# Fitting a minibinder to a bacterial glutaminyl-peptide cyclotransferase

The surface this binder covers on a bacterial glutaminyl-peptide cyclotransferase is made mostly of loops, with several strands contributing side chains. Aromatic rings and methionines share the space with acidic and basic residues. The binder is a 65-residue miniprotein with three helices and a short tail.

Target sequence: MLTAVWGLQACQPTNETAASTPSGQPSAVPSAETPSPPNAPIPVYRYRIVNTFPHDKNAFTQGLEYHNGYLYESTGLKGESSLRKVELRTGRVLRIHRLAPEYFGEGITILGDRIYQLTWQNGICFVYDLNTFRQITQFRYYGEGWGLTNDGKHLIMSDGSDTITFRDPETFAEVRKIRVRANGKPVEMLNELEYIEGEIWANIWYSDMIARIDPQTGFVKAWIDMEGLPVPDRTSEDVLNGIAYDRQNKRIFVTGKRWSKLFEIELVPPETSSRKEQP

Starting binder: MYNQKEQEKLFLDFIKMIKRFLRINKGDGLFEPQGKKVLKEALERFERFKKEGKATKEDLAFLQP

Modelled complex:
């Protein structure tokens, strides 16, 4: 396929069998062995579309989460920012909370019976009751807020730099940070986040690449190349943003800012060129 | 329609974006073609903003992550 050219010149495996690879499974790397050498190629996954669903073309998607049969979505733009409960199959908005006009909504995550919502530049994270969308409390923080997810214990937050911050969900206090690297180089522009099978998946602002990040080391373990999603009338501002995971059924959803569609995808493994050492 | 405080914020937002894309375009070929396109667009919008003192609704969308 198209992107398989990267770094393959020194490695011409004679494997002719890429077509026989079973459907790719998300791989949580169990006990972290030594991280890949700094100069080893990072595998690039592709995708196939399993289903396509309607998405509100007026939603400037900043956060997306699948929870108990519904999508929850944070939308941005001043005067238009919201928190939404969305019916997956129809894209119908079932519940909406509109932010005051001075806020730009950013990433969201659900932990327990609470929804956490960042703001871009206001240094506020709103906390809502999951069932009513009533605001319970809020937290303050320094700097920008971009993406937000959780690993069941800590909130996991991006700010557009190469840094991901883990925070206590009860106090919002910083617990630890990781710096995201690919082949020893910083990966910045970390945007919407989703925690999937022991990995942090990140949109990259203005990129069709999704990074799959080891939450312990910050190393990028793999990329997903999302180029080619069939979005009608997409403009350059309407970037890929929004990853949701249905943990029970292992379904992956992606969308973008003001896209009229939301896609369910399955990963397609890279070609077997990653077999550098033959037994 | 922008007061002075809002104009200062927009100025800083443009600068942050331009700096980010300058840094990325120096060393990582993975994003290079798209990153150059975004940087060029950011510079053009920033020059219009400086000259006219205002940004369009789509300029605001362009700057928001």
């Amino acid at each position: 396929m198209l992107t398989a050219v990267w770094g393959l010149q020194a490695c011409q495996p004679t494997n002719e069998t890429a077509a026989s690879t079973p459907s790719g499974q998300p791989s949580a790397v169990p006990s972290a062995e030594t991280p890949s050498p700094p100069n080893a190629p990072i595998p690039v996954y592709r995708y196939r579309i399993v289903n396509t669903f309607p998405h509100d073309k007026n939603a400037f998607t900043q956060g997306l989460e699948y929870h108990n049969g519904y999508l929850y979505e944070s939308t941005g733009l001043k005067g238009e920012s919201s928190l939404r409960k969305v019916e997956l199959r129809t894209g119908r908005v079932l519940r909406i909370h509109r932010l005051a006009p001075e806020y730009f909504g950013e990433g969201i995550t659900i932990l327990g019976d609470r929804i956490y919502q960042l703001t871009w530049q206001n240094g506020i994270c709103f906390v809502y009751d999951l069932n009513t969308f009533r605001q319970i409390t809020q937290f303050r923080y320094y700097g920008e807020g971009w993406g937000l997810t959780n690993d069941g214990k800590h909130l996991i937050m991006s700010d557009g730099s190469d840094t991901i911050t883990f925070r206590d969900p009860e106090t919002f206090a910083e617990v630890r940070k990781i710096r995201v690297r690919a082949n020893g180089k910083p990966v910045e522009m970390l945007n919407e986040l989703e925690y999937i099978e022991g990995e942090i998946w990140a949109n990259i602002w203005y990129s069709d690449m999704i990074a799959r990040i080891d939450p312990q080391t910050g190393f990028v373990k793999a990329w997903i190349d999302m180029e080619g999603l069939p979005v009608p009338d997409r403009t350059s501002e309407d970037v890929l943003n929004g990853i949701a995971y249905d943990r029970q059924n292992k379904r992956i959803f992606v969308t973008g800012k003001r896209w009229s569609k939301l896609f369910e995808i399955e990963l397609v493994p890279p070609e077997t060129s990653s077999r550098k050492e033959q037994p | 329609m922008y007061n002075q405080k809002e104009q200062e914020k927009l100025f800083l937002d443009f600068i942050k974006m331009i700096k980010r894309f300058l840094r990325i375009n120096k060393g990582d070929g993975l994003f290079e073609p798209q990153g150059k396109k975004v940087l060029k667009e950011a510079l053009e919008r920033f020059e219009r903003f400086k000259k006219e003192g205002k940004a369009t609704k789509e300029d605001l969308a362009f700057l928001q992550p």

All structures and outcomes here come from calculation, with nothing measured at the bench. Each round makes substitutions in the working design, the best binder so far, and is compared with it.

## Round 1: p.Asp13Glu

Q: What does p.Asp13Glu do in the binder's first helix?

A: Predicted binding is essentially unchanged. Like the aspartate, Glu13 rests against the target's Trp120 and hydrogen-bonds to its Gln121. The longer side chain also brings a negative charge near the target's Glu144, with no evident net cost. The working design keeps Asp13.

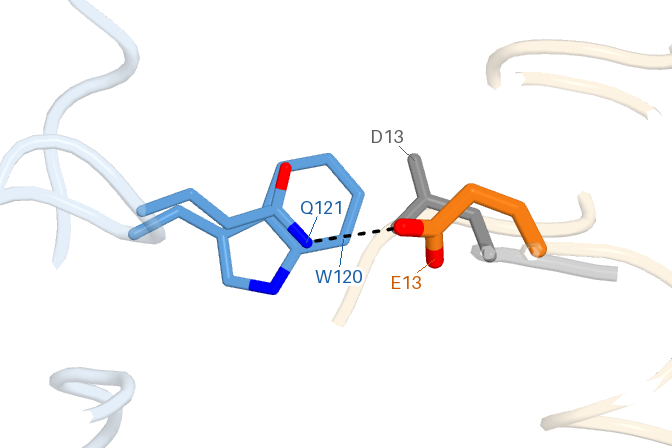
The site of p.Asp13Glu beside Trp120 and Gln121, with the old side chain gray, the new one orange and target residues blue. These views use one predicted model apiece and draw its polar contacts as dashes; some don't hold up in repeat predictions, and the text doesn't count them.

## Round 2: p.Arg20Pro

Q: How does the design fare with p.Arg20Pro, further along that helix?

A: It becomes a poorer predicted binder. Arg20 forms a salt bridge with the target's Glu144 and lies against Trp146 and Met189, whereas proline keeps only the Met189 contact. Nearby, the binder's Phe21 and Ile24 each lose a contact too. Proline lacks the backbone NH that a helix needs, so local distortion may matter more than the missing arginine. Arg20 stays.

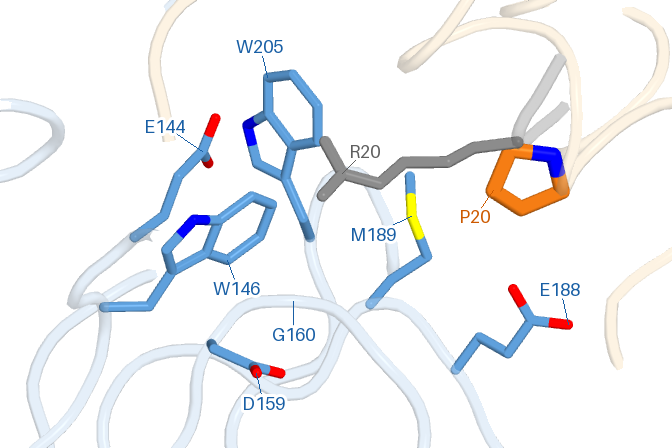
A close-up of p.Arg20Pro, with target residues including Glu144, Trp146 and Met189.

## Round 3: p.Arg23Lys

Q: Does p.Arg23Lys, one positive side chain for another, make a difference?

A: The two versions are comparable predicted binders. Both residues lie along the target's Glu188 and form a salt bridge with it, so either long, basic side chain appears to serve. The substitution is not carried forward.

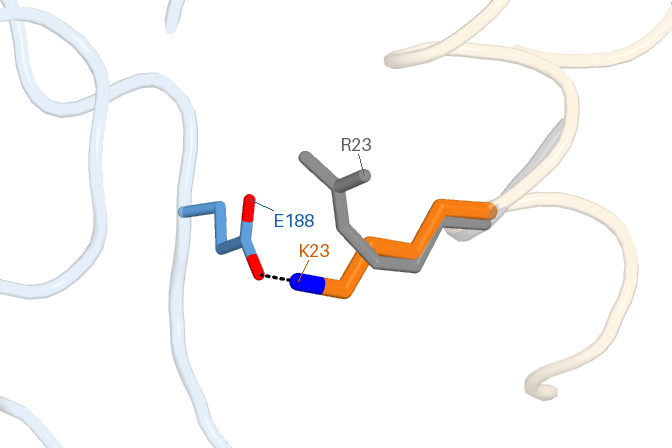
The binder's p.Arg23Lys next to the target's Glu188.

## Round 4: p.Phe62Trp/p.Leu63Ala

Q: What comes of p.Phe62Trp/p.Leu63Ala, near the end of the third helix?

A: The pair gives a better predicted binder. Trp62 does what the phenylalanine did, sitting against the target's Tyr206 and Glu237 and hydrogen-bonding to Tyr206 through its backbone. Leu63 only grazes the target's Trp120 and Trp205, and alanine grazes just Trp205.

The larger change is a shift of the whole binder. Its Met1 and Tyr2 now reach the target's Lys78, and its Leu10 meets Trp120. In exchange, it gives up the hydrogen bond from Asp13 to Gln121, the salt bridge from Lys16 to Glu144 and the contact of Met17 with Tyr206. The new seating may explain the gain, though this round cannot divide the credit between the substitutions. Both enter the working design.

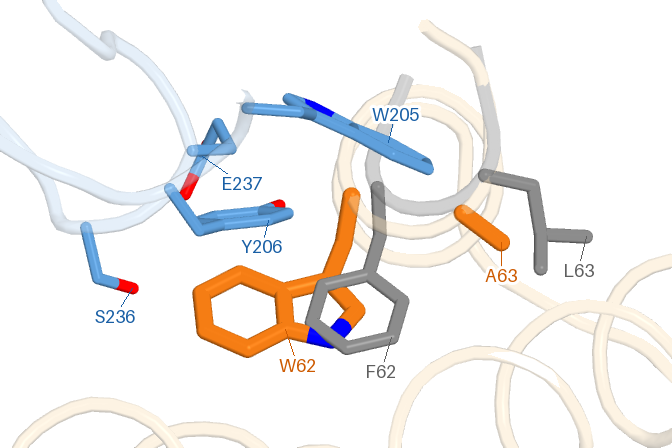
The p.Phe62Trp/p.Leu63Ala pair with the target's Trp205, Tyr206, Ser236 and Glu237.

## Round 5: p.Met1Arg

Q: What happens at the binder's N-terminus with p.Met1Arg?

A: The prediction hardly moves. Met1 leans on the target's Lys78, while arginine finds no lasting partner. That terminal contact seems to contribute little, and the working design is left alone.

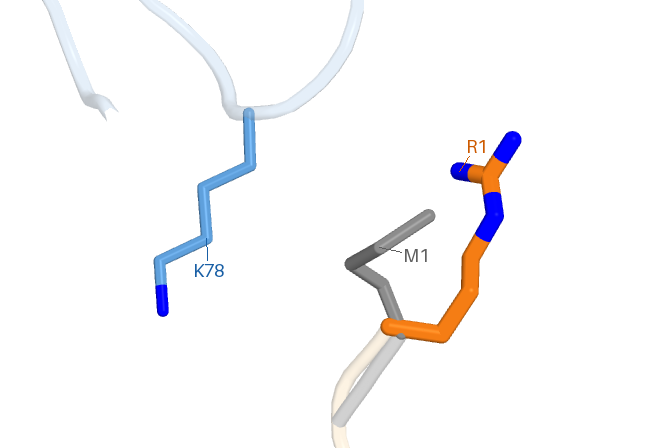
The site of p.Met1Arg near the target's Lys78.

## Round 6: p.Ala63Glu

Q: How does the third helix respond to p.Ala63Glu?

A: This is a far poorer predicted binder. Where alanine just brushes the target's Trp205, glutamate presses on Trp120 and brings its carboxylate close to Glu144. The extra bulk may interfere with the binder's seating, and repulsion between the two acids could add to the cost. Ala63 is retained.

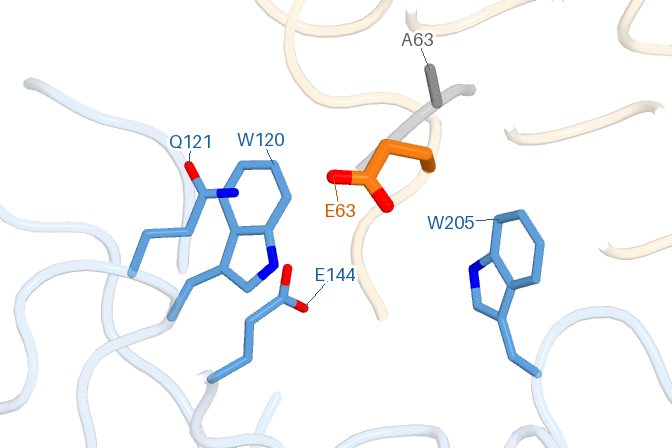
A view of p.Ala63Glu among the target's Trp120, Gln121, Glu144 and Trp205.

## Round 7: p.Val38Thr

Q: What is the effect of p.Val38Thr in the second helix?

A: It yields neither a better nor a poorer predicted binder. Threonine has nearly the shape of valine, with a hydroxyl replacing one methyl, and it keeps the contact with the target's Tyr206. The binder's Phe31 loses touch with the target's Ile204, apparently at little cost. Val38 remains.

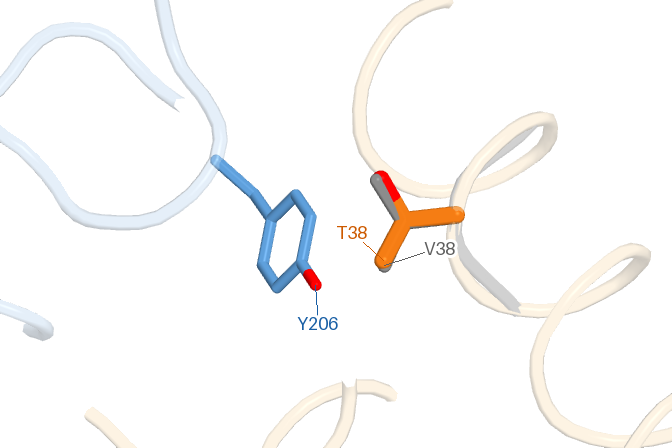
The binder's p.Val38Thr beside the target's Tyr206.

## Round 8: p.Pro65Met

Q: Where does p.Pro65Met, at the binder's last residue, leave the design?

A: It leaves a much poorer predicted binder. Pro65 nestles among the target's Trp120, Trp146 and Trp205, while its backbone hydrogen-bonds to the target's Gln62 and Lys257. The methionine variant has no reliable placement, so its contacts cannot be read. Proline's compact ring probably suits the aromatic faces and holds the chain end in position better than a flexible side chain does. The proline stays.

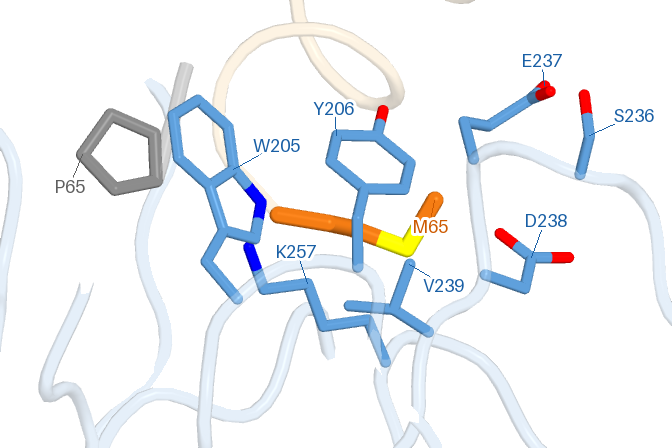
The p.Pro65Met variant laid onto the earlier design's pose, with target residues including Trp205, Tyr206 and Lys257.

## Round 9: p.Glu58Ala/p.Gln64Met

Q: What follows from p.Glu58Ala/p.Gln64Met, in the third helix and the tail?

A: The result is a similar predicted binder. Position 58 makes only glancing contact with the target's Glu237, before and after. Met64 covers the target's Phe104 and Trp120 as glutamine did, and adds a backbone hydrogen bond to Lys257. Meanwhile the binder's Arg45 loses its salt bridge to Glu237. These changes may offset one another or simply be minor. Neither substitution is kept.

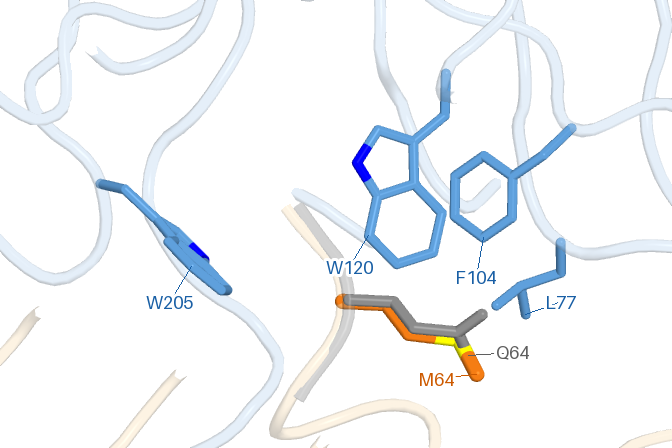
A close-up of p.Gln64Met with the target's Leu77, Phe104, Trp120 and Trp205.

## Round 10: p.Leu30Phe/p.Pro65Tyr

Q: How do two aromatic replacements, p.Leu30Phe/p.Pro65Tyr, work out?

A: They make a far poorer predicted binder. In the working design, Leu30 sits in the loop after the first helix and touches the target's Met209, while Pro65 occupies the tryptophan cluster. The variant cannot be positioned with any confidence. Round 8 makes the loss of proline a likely cause, but the effect of Phe30 alone is unknown. Both are dropped.

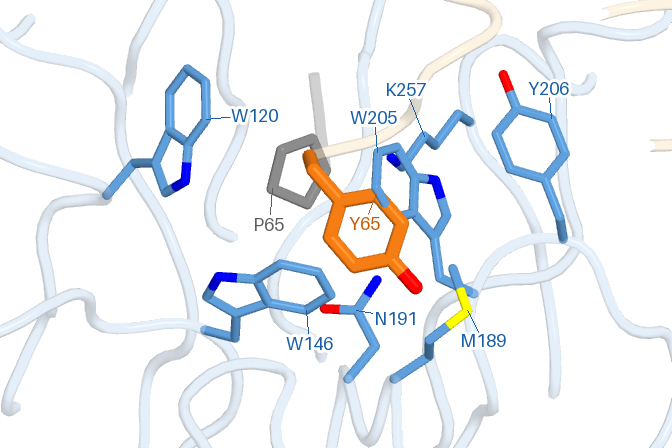
The p.Pro65Tyr substitution laid onto the earlier design's pose, with target residues including Trp120, Trp146 and Trp205.

## Round 11: p.Phe14Ile/p.Pro65Met

Q: What about p.Phe14Ile/p.Pro65Met, pairing the terminal methionine with a first-helix change?

A: A poorer predicted binder results. Phe14 spans the target's Trp205 and Tyr206, but the smaller isoleucine reaches only Trp205. Met65 does find a place here, against the target's Glu106, Trp120 and Trp146, with a backbone hydrogen bond to Trp205. It lacks proline's bonds to the target's Gln62 and Lys257.

Methionine can therefore be accommodated, though seemingly without proline's anchoring. The contacts do not explain why the pair suffers less than p.Pro65Met alone. The working design is unchanged.

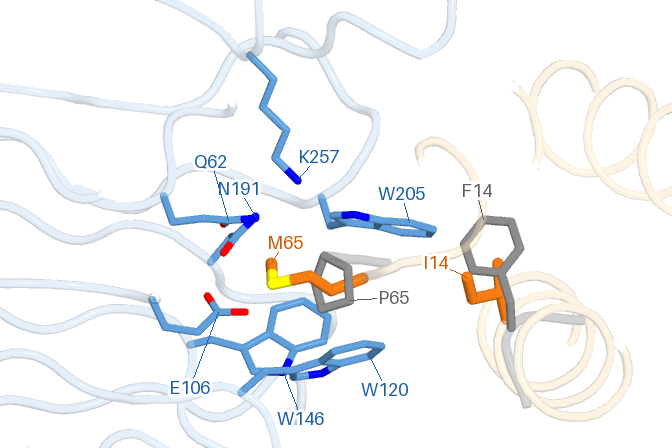
The p.Phe14Ile/p.Pro65Met variant, with target residues including Glu106, Trp120, Trp146 and Trp205.

## Round 12: p.Ala63Leu

Q: What happens when p.Ala63Leu restores the original leucine while Trp62 stays?

A: The design is a much poorer predicted binder. Either side chain merely skims the target's Trp205, but contacts elsewhere largely revert to the starting pattern. The binder's Lys16 regains Glu144 and its Met17 regains Tyr206, while Met1 and Tyr2 leave Lys78 and Leu10 leaves Trp120.

This isolates position 63: with Trp62 present, the advantage from round 4 depends on alanine. Since leucine is uncharged and glutamate also fares badly, size is the likely common factor. Ala63 is kept.

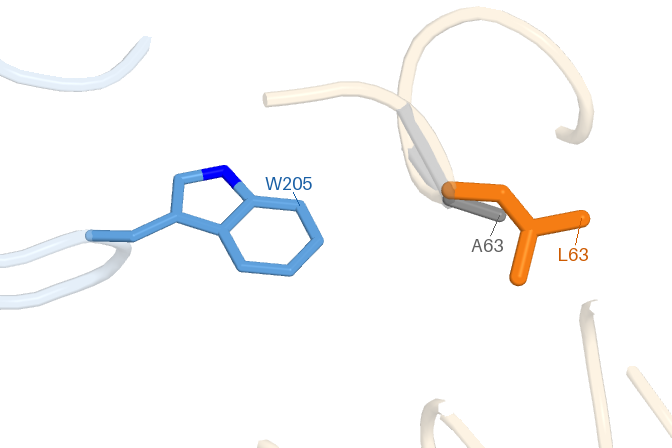
The site of p.Ala63Leu next to the target's Trp205.

## Round 13: p.Gln64Glu

Q: What does a negative charge in the tail, from p.Gln64Glu, do?

A: Predicted binding holds about level. Glu64 keeps the contacts with the target's Phe104 and Trp120 and gains a backbone hydrogen bond to Lys257, while the binder's Arg45 loses a hydrogen bond to Ser236. Together with round 9, this suggests that position 64 needs some length to cover the rings but is relaxed about the chemistry of its tip. Gln64 stays.

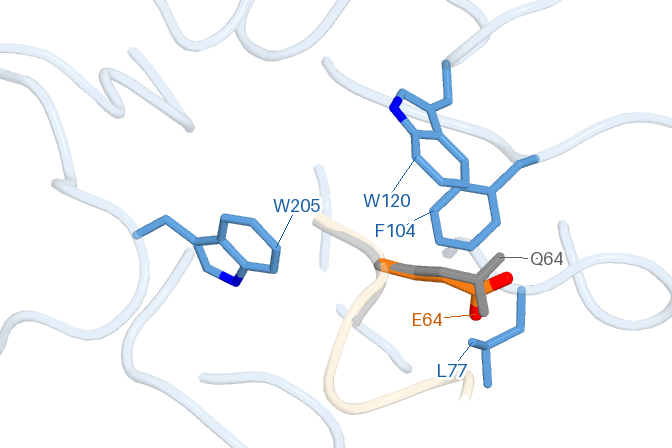
A view of p.Gln64Glu with the target's Leu77, Phe104, Trp120 and Trp205.

## Round 14: p.Ile18Arg

Q: How does the first helix take p.Ile18Arg?

A: The variant is a better predicted binder. Ile18 makes a nonpolar contact with the target's Met189, and arginine trades this for a hydrogen bond to the backbone of Trp205. The binder's Phe31 also picks up the target's Ser207. Arginine's reach and hydrogen-bond donors plausibly let it fasten the helix to a loop whose rings the binder already covers. Arg18 joins the working design.

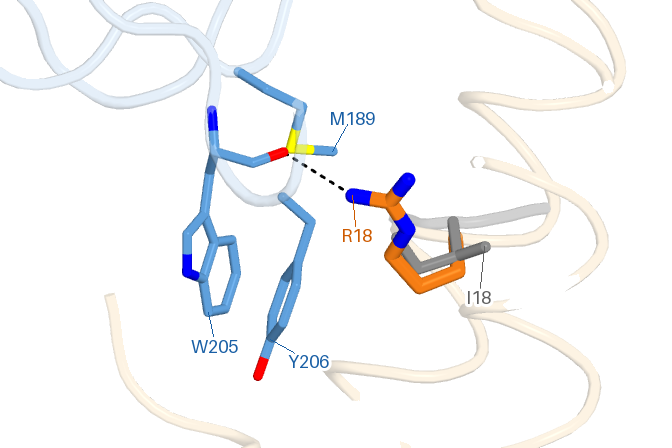
The binder's p.Ile18Arg with the target's Met189, Trp205 and Tyr206.

## Round 15: p.Phe21Leu/p.Ala63Met

Q: What is the outcome of p.Phe21Leu/p.Ala63Met, in the first and third helices?

A: The combination is a poorer predicted binder. Leu21 keeps phenylalanine's contact with the target's Met189 and adds Glu188, and Met63, like alanine, scarcely meets Trp205. The losses come elsewhere: the binder's Tyr2 parts from Lys78, Leu10 from Trp120 and Met17 from Trp205. The first two echo round 12, pointing toward bulk at position 63, although Leu21 may contribute. Neither is adopted.

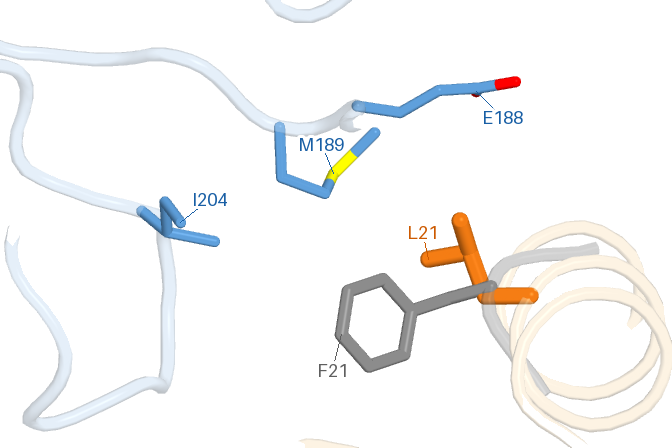
A close-up of p.Phe21Leu with the target's Glu188, Met189 and Ile204.

## Round 16: p.Met1Phe/p.Arg20Ala

Q: What does p.Met1Phe/p.Arg20Ala change?

A: It changes little in predicted binding. Met1 touches the target's Lys78 and Pro101, whereas phenylalanine only brushes Lys78. Arg20, which now forms its salt bridge with the target's Glu188, gives way to an alanine with no steady contact. The binder's Ile24 gains a contact with Lys185.

The arginine thus looks dispensable here. Because alanine suits helices, this supports backbone disruption as the trouble in round 2, although that round used a different working design. Met1 and Arg20 remain.

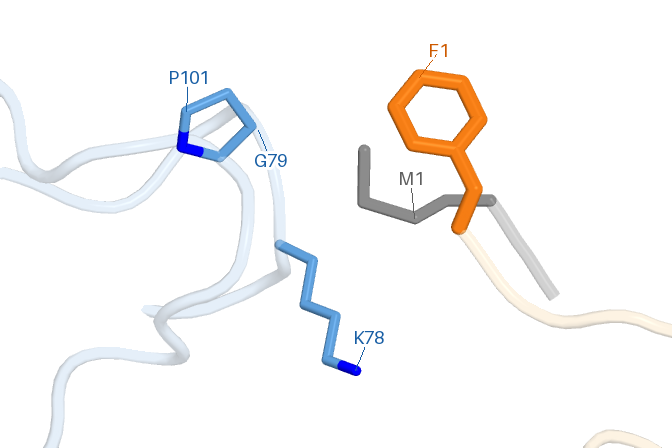
The site of p.Met1Phe near the target's Lys78, Gly79 and Pro101.

## Round 17: p.Leu10Lys/p.Glu58Pro

Q: How does p.Leu10Lys/p.Glu58Pro compare with the working design?

A: It is a poorer predicted binder. Lys10 fails to keep leucine's contact with the target's Trp120, and Pro58 loses glutamate's faint touch on Glu237. The binder's Tyr2 also leaves Lys78, and Arg18 loses its bond to the Trp205 backbone. A charge in place of a nonpolar contact and a proline in the third helix are both plausible causes, and this round cannot separate them. Both are set aside.

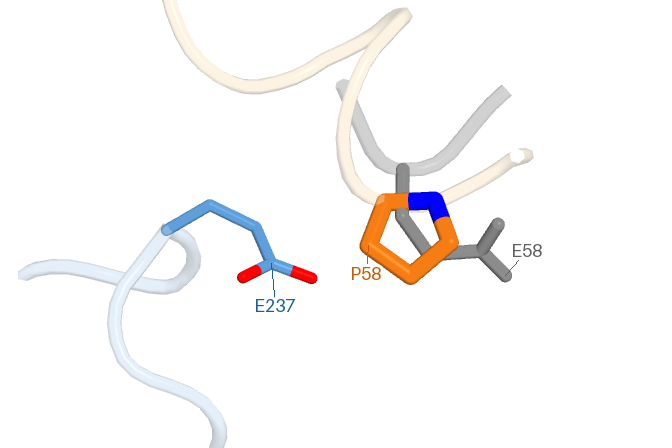
The binder's p.Glu58Pro near the target's Glu237.

## The best design and what the target wants

The best design comes from round 14 and carries p.Ile18Arg/p.Phe62Trp/p.Leu63Ala. It is a far better predicted binder than the starting design, and its interface is modelled with confidence.

Final binder: MYNQKEQEKLFLDFIKMRKRFLRINKGDGLFEPQGKKVLKEALERFERFKKEGKATKEDLAWAQP

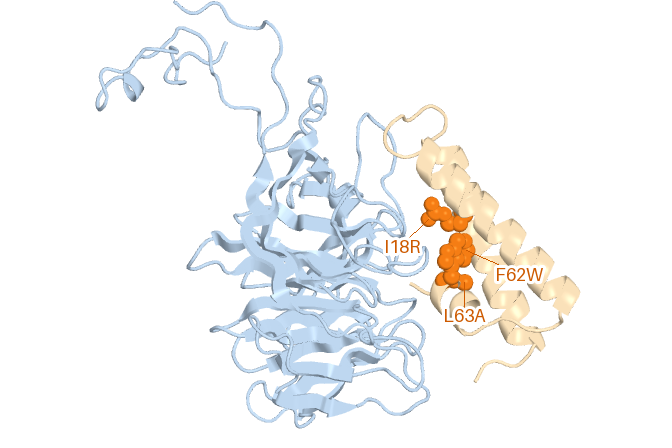
The whole final complex, with the target pale blue, the binder pale orange and the side chains that differ from the start as orange spheres.

The predictions favor a binder that ends in proline, with Pro65 set among the target's Trp120, Trp146 and Trp205 and its backbone bonded to the target's Gln62 and Lys257. They also favor a small residue at binder position 63, which seems to let the binder settle with Leu10 on Trp120, and an arginine at 18 that reaches the Trp205 backbone.

Nonpolar side chains supply much of the remaining modelled interface, though most are not tested individually. The binder's Phe14, Met17 and Trp62 surround the target's Trp205 and Tyr206, Phe21 covers Met189, and Leu30 and Phe31 meet Met209 and Trp223. There is more freedom at binder positions 1 and 64, and conservative substitutions at 13, 23 and 38 are tolerated.

The predictions argue against replacing the terminal proline, enlarging position 63 or making it acidic, and putting proline into the first helix at position 20. On this surface, they reward the binder's overall seating more than the individual salt bridges tested.